# Substitutions in a nanobody designed against a DUF4286 protein

The target is a DUF4286 domain-containing protein from unclassified Bacteroidales.

Target sequence: MIIFNTTYHVDDEIHSDYLDYIRSTFIPQALESGFLYEARLARIVAQHNEPGTSYSLQFRVKNSDTLRLWLNTSGDSLNKELVARFGSKIAGFVTLLEEID

Starting nanobody, numbered sequentially along the chain: EVQLVESGGGLVQPGGSLRLSCAASGVTFSTYSMGWFRQAPGKGREFVATHINLEIGERTNYADSVKGRFTISRDNAGNSVYLQMNSLRAEDTAVYYCLFTRSYLISPDDRYAYWGQGTQVTVSS

Predicted complex (target, then binder):
């Protein structure tokens, strides 16, 4: 099992629009296939020293092959829609995590 | 002092081929997305191709207008990205810019990108 984490850096001028879009559209559509599950959205708490707000969006996924399948069938299109909507005012950085019991 | 140096542009006949190169220095590329954009006179930058080499696997994307004719590749040992352009058409005439970015979301105004100075491709017919 892998945690698919994306850290988004979001400009202040669009942070409300980003949160509305991510919660109402992106997350529901990402969960639609059942390949990704247990969505978790969090604001990254840091000392303020630069404009913008960072968010962590995490999903659980069975393995790397399932994540690749989701990207091919849904994820690439969803990421394209994010870029179309927010342009250069959003950046995303992917990290794959494994739980340590 | 990240520097990107493009090369391989030039004048070519329709149906011909060119290979663009972009060499980077001052940064380690294993986590960077790489790509090519182009700009024709009087137009904005247009997406051409991207290569993503992350732990989720290698992924390439192409603009519909170049799919099947252009191939992006990378050489991490030489810190380089390439664009093989086959079956060139007059509409491919543009300045081609390479980019390297840490962002998974790539746009023509990507502020997390390093951009080259551009190399001219002219397809004359």

Every structure and every statement about binding here comes from computation, not from experiment.

## 1. S103M and Y104V

With S103M and Y104V in CDR3, predicted affinity is lower than for the starting design, our first reference. In that design, binder Ser103 and the backbone of binder Tyr104 both hydrogen bond to the backbone of target Gly92, and Tyr104 packs against target Val94. The variant has no reliable modelled pose, so neither substitution can be singled out.

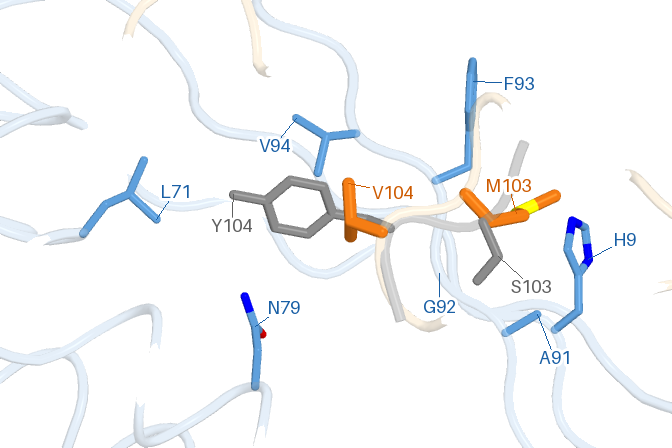
S103M and Y104V near target Gly92 and Val94, with old side chains in gray, new ones in orange and target residues in blue. Here and below, any dashes link polar atoms that lie close in one sampled model; a bond that most other predictions lack is treated as absent in the text.

## 2. Y104A and L105M

Predicted affinity is much lower for Y104A with L105M. Binder Leu105 normally nestles among target Tyr8, Asn79, Val83, Ile90 and Gly92. Trading it for flexible methionine while removing the neighboring ring may loosen this region, though the variant's placement is too uncertain to tell.

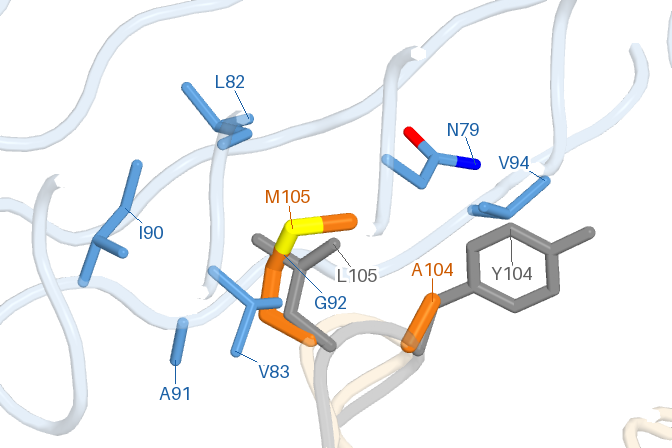
Y104A and L105M with target Asn79, Val83, Ile90 and Val94.

## 3. R102F and Y112F

R102F and Y112F together give lower predicted affinity. Both CDR3 positions still pack on target Phe93, and binder Phe112 keeps target Ala91 while adding His9. Elsewhere, binder Glu55 loses target Leu96. These small shifts offer no clear explanation.

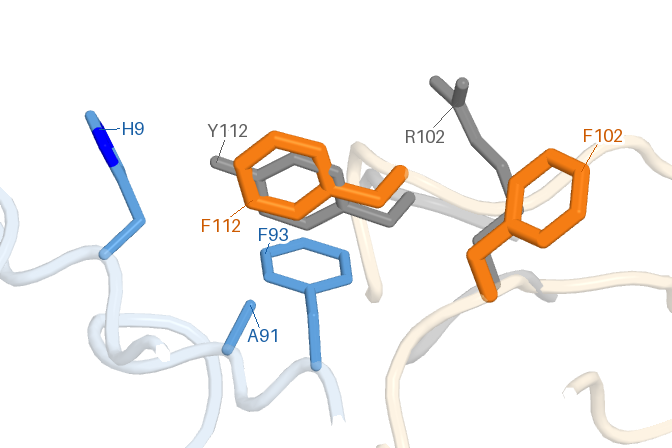
R102F and Y112F beside target His9, Ala91 and Phe93.

## 4. I56Y and L105Y

Combining I56Y in CDR2 with L105Y lowers predicted affinity, and the model cannot place the nanobody with confidence. In the reference, binder Ile56 rests on target Leu67, Leu71 and Leu96. Both replaced side chains are aliphatic and sit in largely nonpolar surroundings, where tyrosine could be too bulky or too polar.

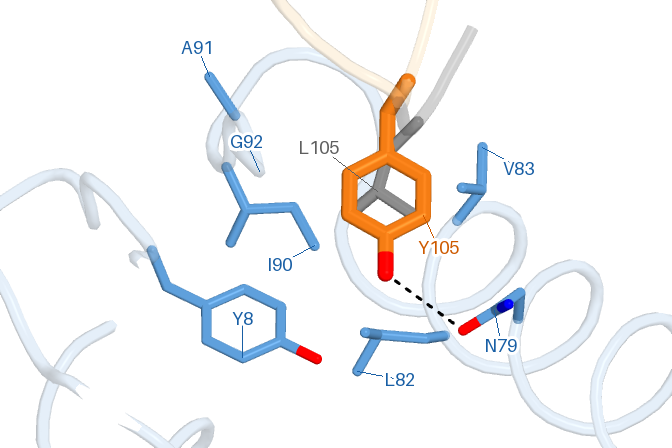
L105Y among target Tyr8, Asn79, Val83 and Ile90.

## 5. S107K and D109F

For S107K with D109F, predicted affinity is lower. Binder Ser107 only grazes the target, whereas Lys107 packs on target Gly87 and Ser88 and hydrogen bonds to the Ile90 backbone. Binder Phe109 just brushes target Ser88, as the aspartate did, and binder Glu55 loses target Leu96. An exposed ring may be the cost, but the contacts do not settle it.

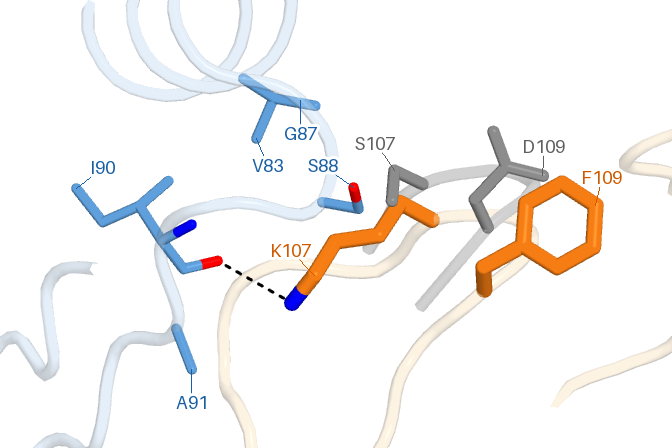
S107K and D109F near target Gly87, Ser88 and Ile90.

## 6. S103Y and L105V

The S103Y and L105V variant has much lower predicted affinity and no dependable pose. Tyrosine puts a large ring where the binder's serine meets target Gly92, and valine has less reach than leucine toward target Val83 and Ile90. Either could be responsible.

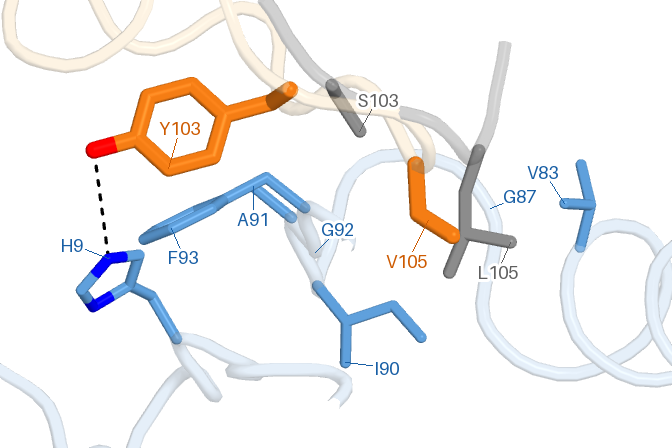
S103Y and L105V with target Val83, Ile90 and Gly92.

## 7. E55G

E55G leaves predicted affinity about the same. Removing this CDR2 side chain ends its packing on target Leu96, while binder Asp109 gains a hydrogen bond to target Ser88. Glu55 seems to contribute little, and the starting design remains the reference.

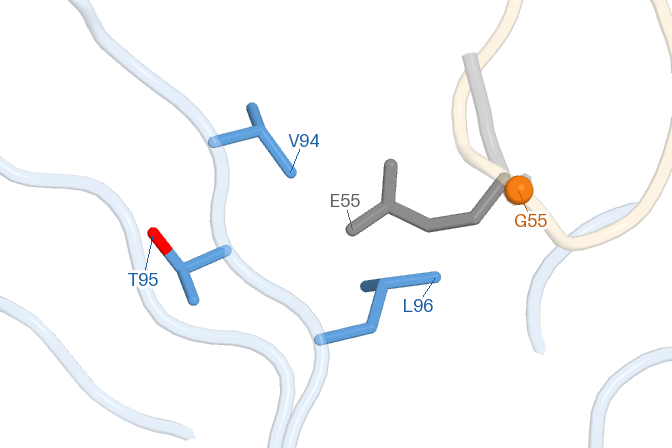
E55G beside target Val94, Thr95 and Leu96.

## 8. R102L and Y112S

Predicted affinity is lower with R102L and Y112S. Binder Leu102 still packs on target Phe93, but Ser112 gives up the tyrosine's hold on target Ala91 and Phe93. The missing ring is a plausible cause, despite a new hydrogen bond from binder Asp109 to target Ser88.

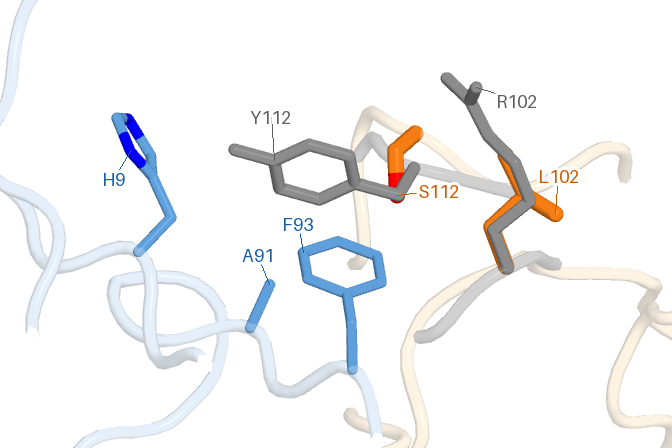
R102L and Y112S facing target His9, Ala91 and Phe93.

## 9. G57V and Y104N

G57V with Y104N gives higher predicted affinity, and this variant becomes the reference. In CDR2, Gly57 had no steady contact, but Val57 packs on Ser64 and Arg68 of a target helix. Binder Asn104 keeps the backbone bond to target Gly92 and the packing on Val94. Binder Leu105 gains target Leu82, while binder Glu55 and Ile56 lose target Leu96 and Leu67, respectively. Added packing or the removal of tyrosine could each help.

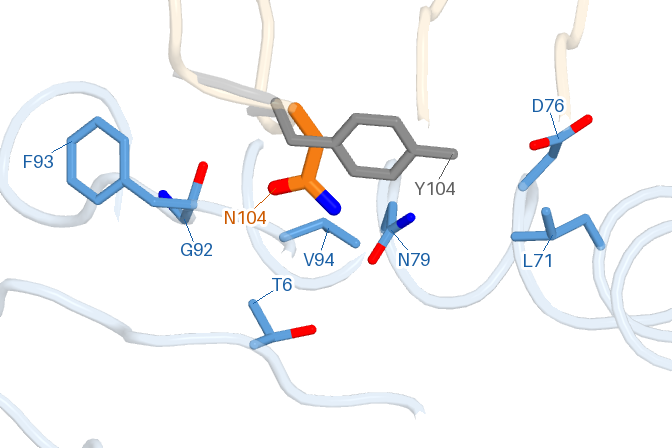
Y104N surrounded by target Thr6, Asn79, Gly92 and Val94.

## 10. S103A and R111L

Making S103A and R111L leaves predicted affinity much lower, with no trustworthy pose. Alanine lacks the hydroxyl that binder Ser103 offers target Gly92. Leucine cannot replace binder Arg111's salt bridge to target Asp11 or its hydrogen bond to the target's Ser88 backbone. Two polar anchors go at once, so their shares are unknown.

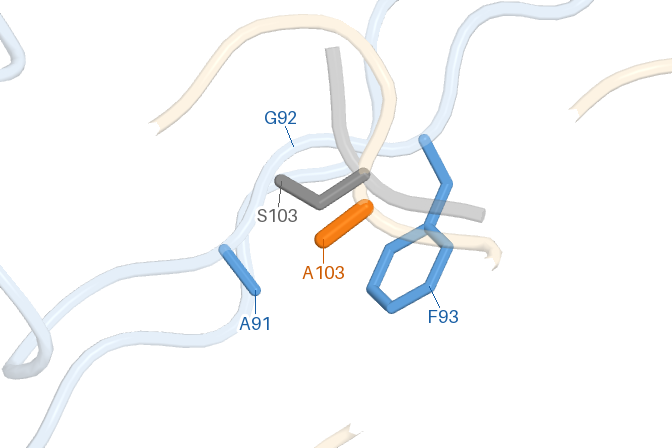
S103A against target Ala91, Gly92 and Phe93.

## 11. R102Q and S103K

R102Q paired with S103K has much lower predicted affinity. Binder Arg102 had packed on target Phe93, and lysine is probably too long to reproduce the serine's bond to target Gly92. That remains an inference, since the modelled complex is unreliable.

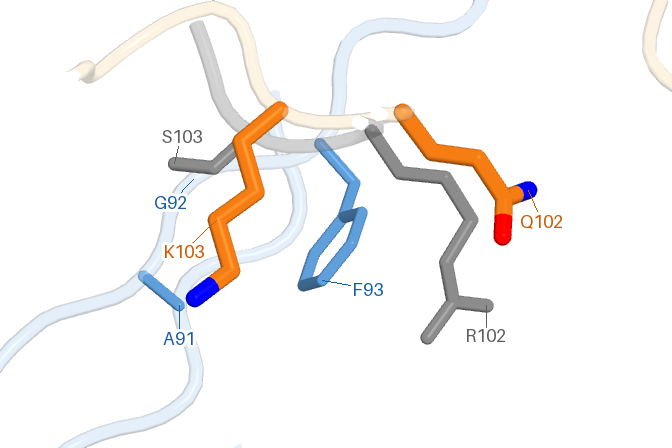
R102Q and S103K next to target Ala91, Gly92 and Phe93.

## 12. S103F

With S103F alone, predicted affinity is much lower, and again no convincing pose emerges. This isolates binder position 103. Together with the paired methionine, tyrosine, alanine and lysine variants, it suggests that the site needs both small size and a hydrogen bond to target Gly92.

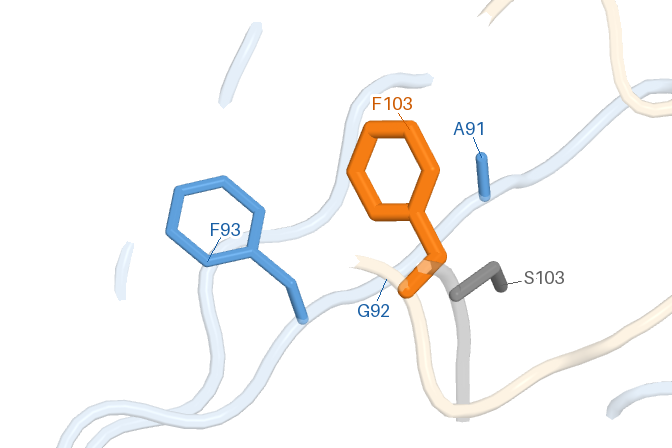
S103F alongside target Ala91, Gly92 and Phe93.

## 13. D109G and D110N

Predicted affinity is higher for D109G with D110N, and both carry forward into the new reference. These CDR3 residues now only skim target Ser88. Binder Thr31 gains a hydrogen bond to the target's Val94 backbone, while binder Leu105 loses target Gly92 and binder Arg111 loses its bond to target Ser88. The contacts explain little. Shedding two negative charges may suit this acidic target, or glycine may relax the loop.

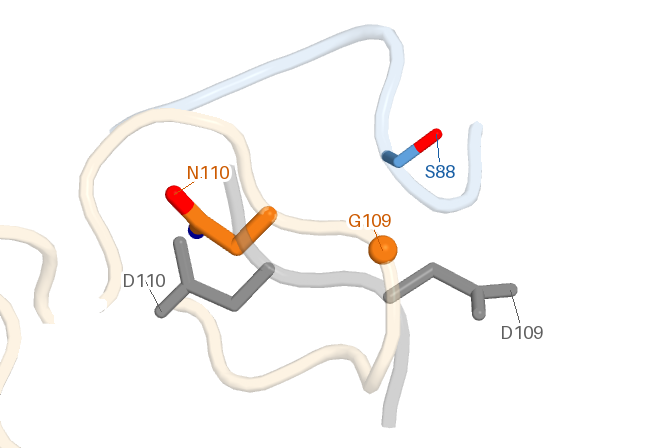
D109G and D110N near target Ser88.

## 14. N104F

N104F yields higher predicted affinity and becomes the reference. Binder Phe104 retains the backbone bond to target Gly92 and extends its packing from Val94 to Thr6, Asn79, Gly92 and Phe93. The ring appears to fill a space between the target's strands and helix that asparagine leaves partly empty.

CDR2 shifts too: Ile56 gains target Leu67 and Arg68, and Glu55 gains target Val94. Meanwhile, binder Thr31 and Leu54 lose target Val94, and binder Val57 loses target Leu67.

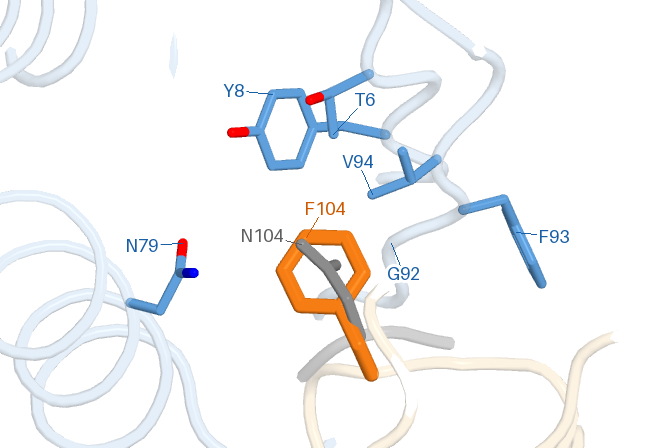
N104F among target Thr6, Asn79, Gly92, Phe93 and Val94.

## 15. F104R

Under F104R, predicted affinity is lower. Binder Arg104 forms a salt bridge with target Asp76 and keeps the backbone bond, but stops packing on target Thr6, Gly92 and Phe93. Binder Ile56 also lets go of target Leu67 and Arg68. The charge pair apparently does not repay the lost packing.

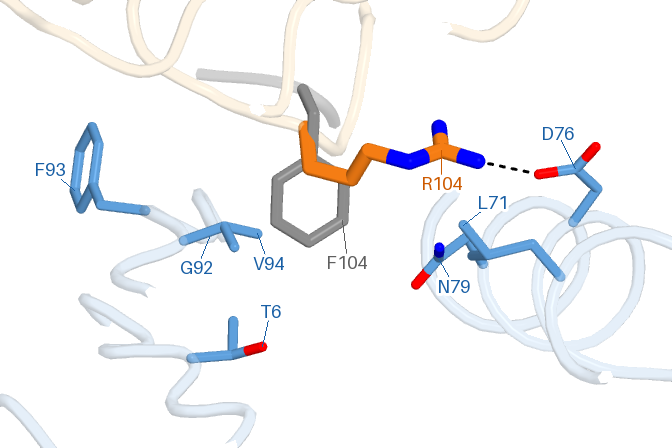
F104R with target Thr6, Asp76, Asn79 and Val94.

## 16. F104Y

F104Y, which restores the starting residue, has much lower predicted affinity. The tyrosine keeps most of the ring's contacts and adds hydrogen bonds to target Tyr8 and Asn79, but it loses target Phe93, and binder Leu105 loses target Ala91. The contacts hardly account for so large a drop. Perhaps burying the hydroxyl costs more than its bonds return, or nudges the ring out of place.

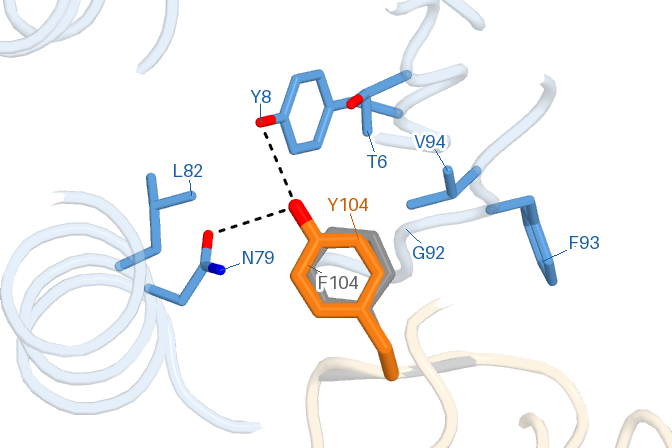
F104Y near target Tyr8, Asn79, Phe93 and Val94.

## 17. F104W and R111S

For F104W with R111S, predicted affinity is much lower. Binder Trp104 reaches target Phe4 and Leu71 but leaves Thr6 and Phe93, and binder Ile56 loses target Leu67 and Arg68. Binder Ser111 makes no steady contact, forfeiting arginine's salt bridge to target Asp11 and hydrogen bonds to target His9 and the Pro51 backbone. Both an oversized ring and the lost anchor could contribute.

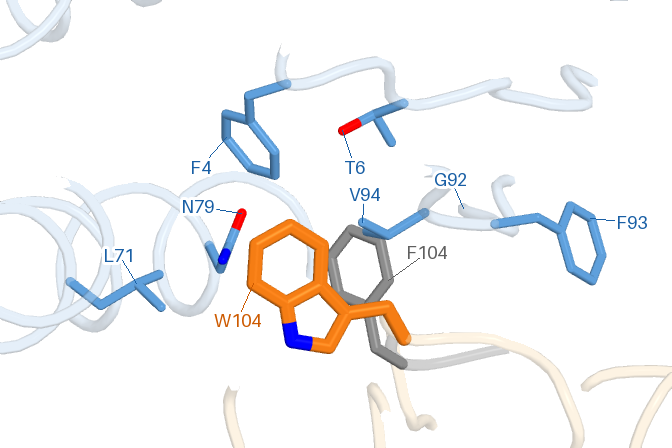
F104W with target Phe4, Thr6, Leu71 and Phe93.

## 18. G109S and N110H

G109S and N110H result in lower predicted affinity. Binder Ser109 remains at the fringe of target Ser88, while binder His110 packs on target Ala91, in place of asparagine's glancing contacts with Ser88 and Ile90. No substantial contact disappears, so the cause may lie in the loop's shape.

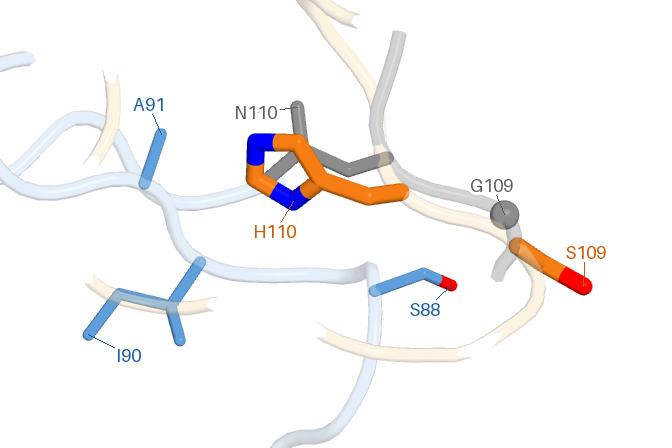
G109S and N110H beside target Ser88, Ile90 and Ala91.

## 19. L54Q and G109A

With L54Q and G109A, predicted affinity is much lower. In CDR2, Leu54 lies loosely near target Leu71, Asn79 and Val94, whereas Gln54 packs on target Phe93 and Val94. Binder Ala109 still just skims target Ser88, and binder Leu105 loses target Leu82. An amide may be unwelcome on this nonpolar surface, or the loop may prefer glycine.

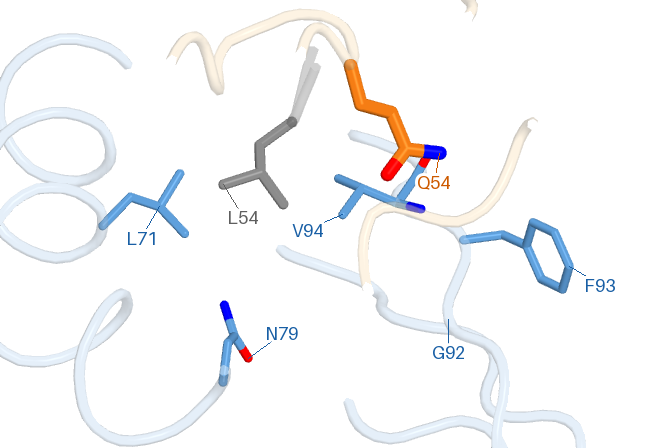
L54Q near target Leu71, Phe93 and Val94.

## The best design and what the target wants

The best design is variant 14, which differs from the start by G57V, Y104F, D109G and D110N. Its predicted affinity is much higher than the starting design's, and its interface is modelled with confidence.

Final sequence: EVQLVESGGGLVQPGGSLRLSCAASGVTFSTYSMGWFRQAPGKGREFVATHINLEIVERTNYADSVKGRFTISRDNAGNSVYLQMNSLRAEDTAVYYCLFTRSFLISPGNRYAYWGQGTQVTVSS

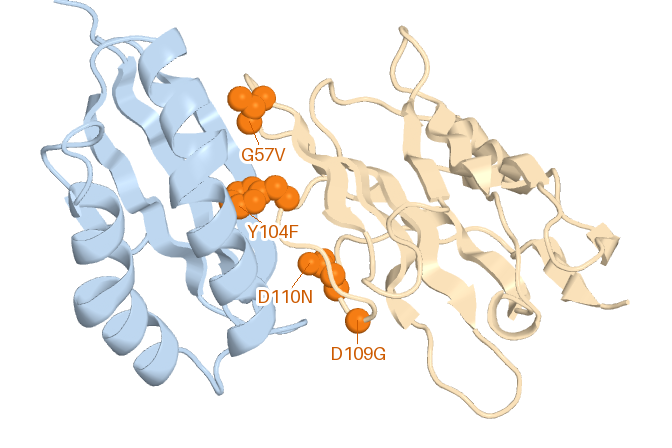
The whole final complex, with the target in pale blue, the binder in pale orange and side chains that differ from the start as orange spheres.

The predictions favor a CDR3 held against the target strand at Gly92. Binder position 103 needs serine's small, hydrogen-bonding side chain. Position 104 does best with phenylalanine, which pairs its backbone with target Gly92 and packs among Thr6, Asn79, Phe93 and Val94. Binder Leu105 fills the neighboring site lined by target Tyr8, Leu82, Val83 and Ile90.

Around this core, the models favor aliphatic residues at binder positions 56 and 57 against the target helix bearing Leu67, Arg68 and Leu71. They also favor Arg111 opposite target Asp11, a ring at binder position 112 over target Ala91 and Phe93, and uncharged Gly109 and Asn110 in the binder loop. These preferences, like that for Leu105, rest on paired substitutions and are less certain. Binder Arg59 adds a salt bridge to target Asp76, though no variant tests it.

The predictions argue against replacing Ser103 and against putting a hydroxyl or a positive charge in place of Phe104's plain ring. An extra hydrogen bond or salt bridge at that position does not appear to make up for a poorer fit.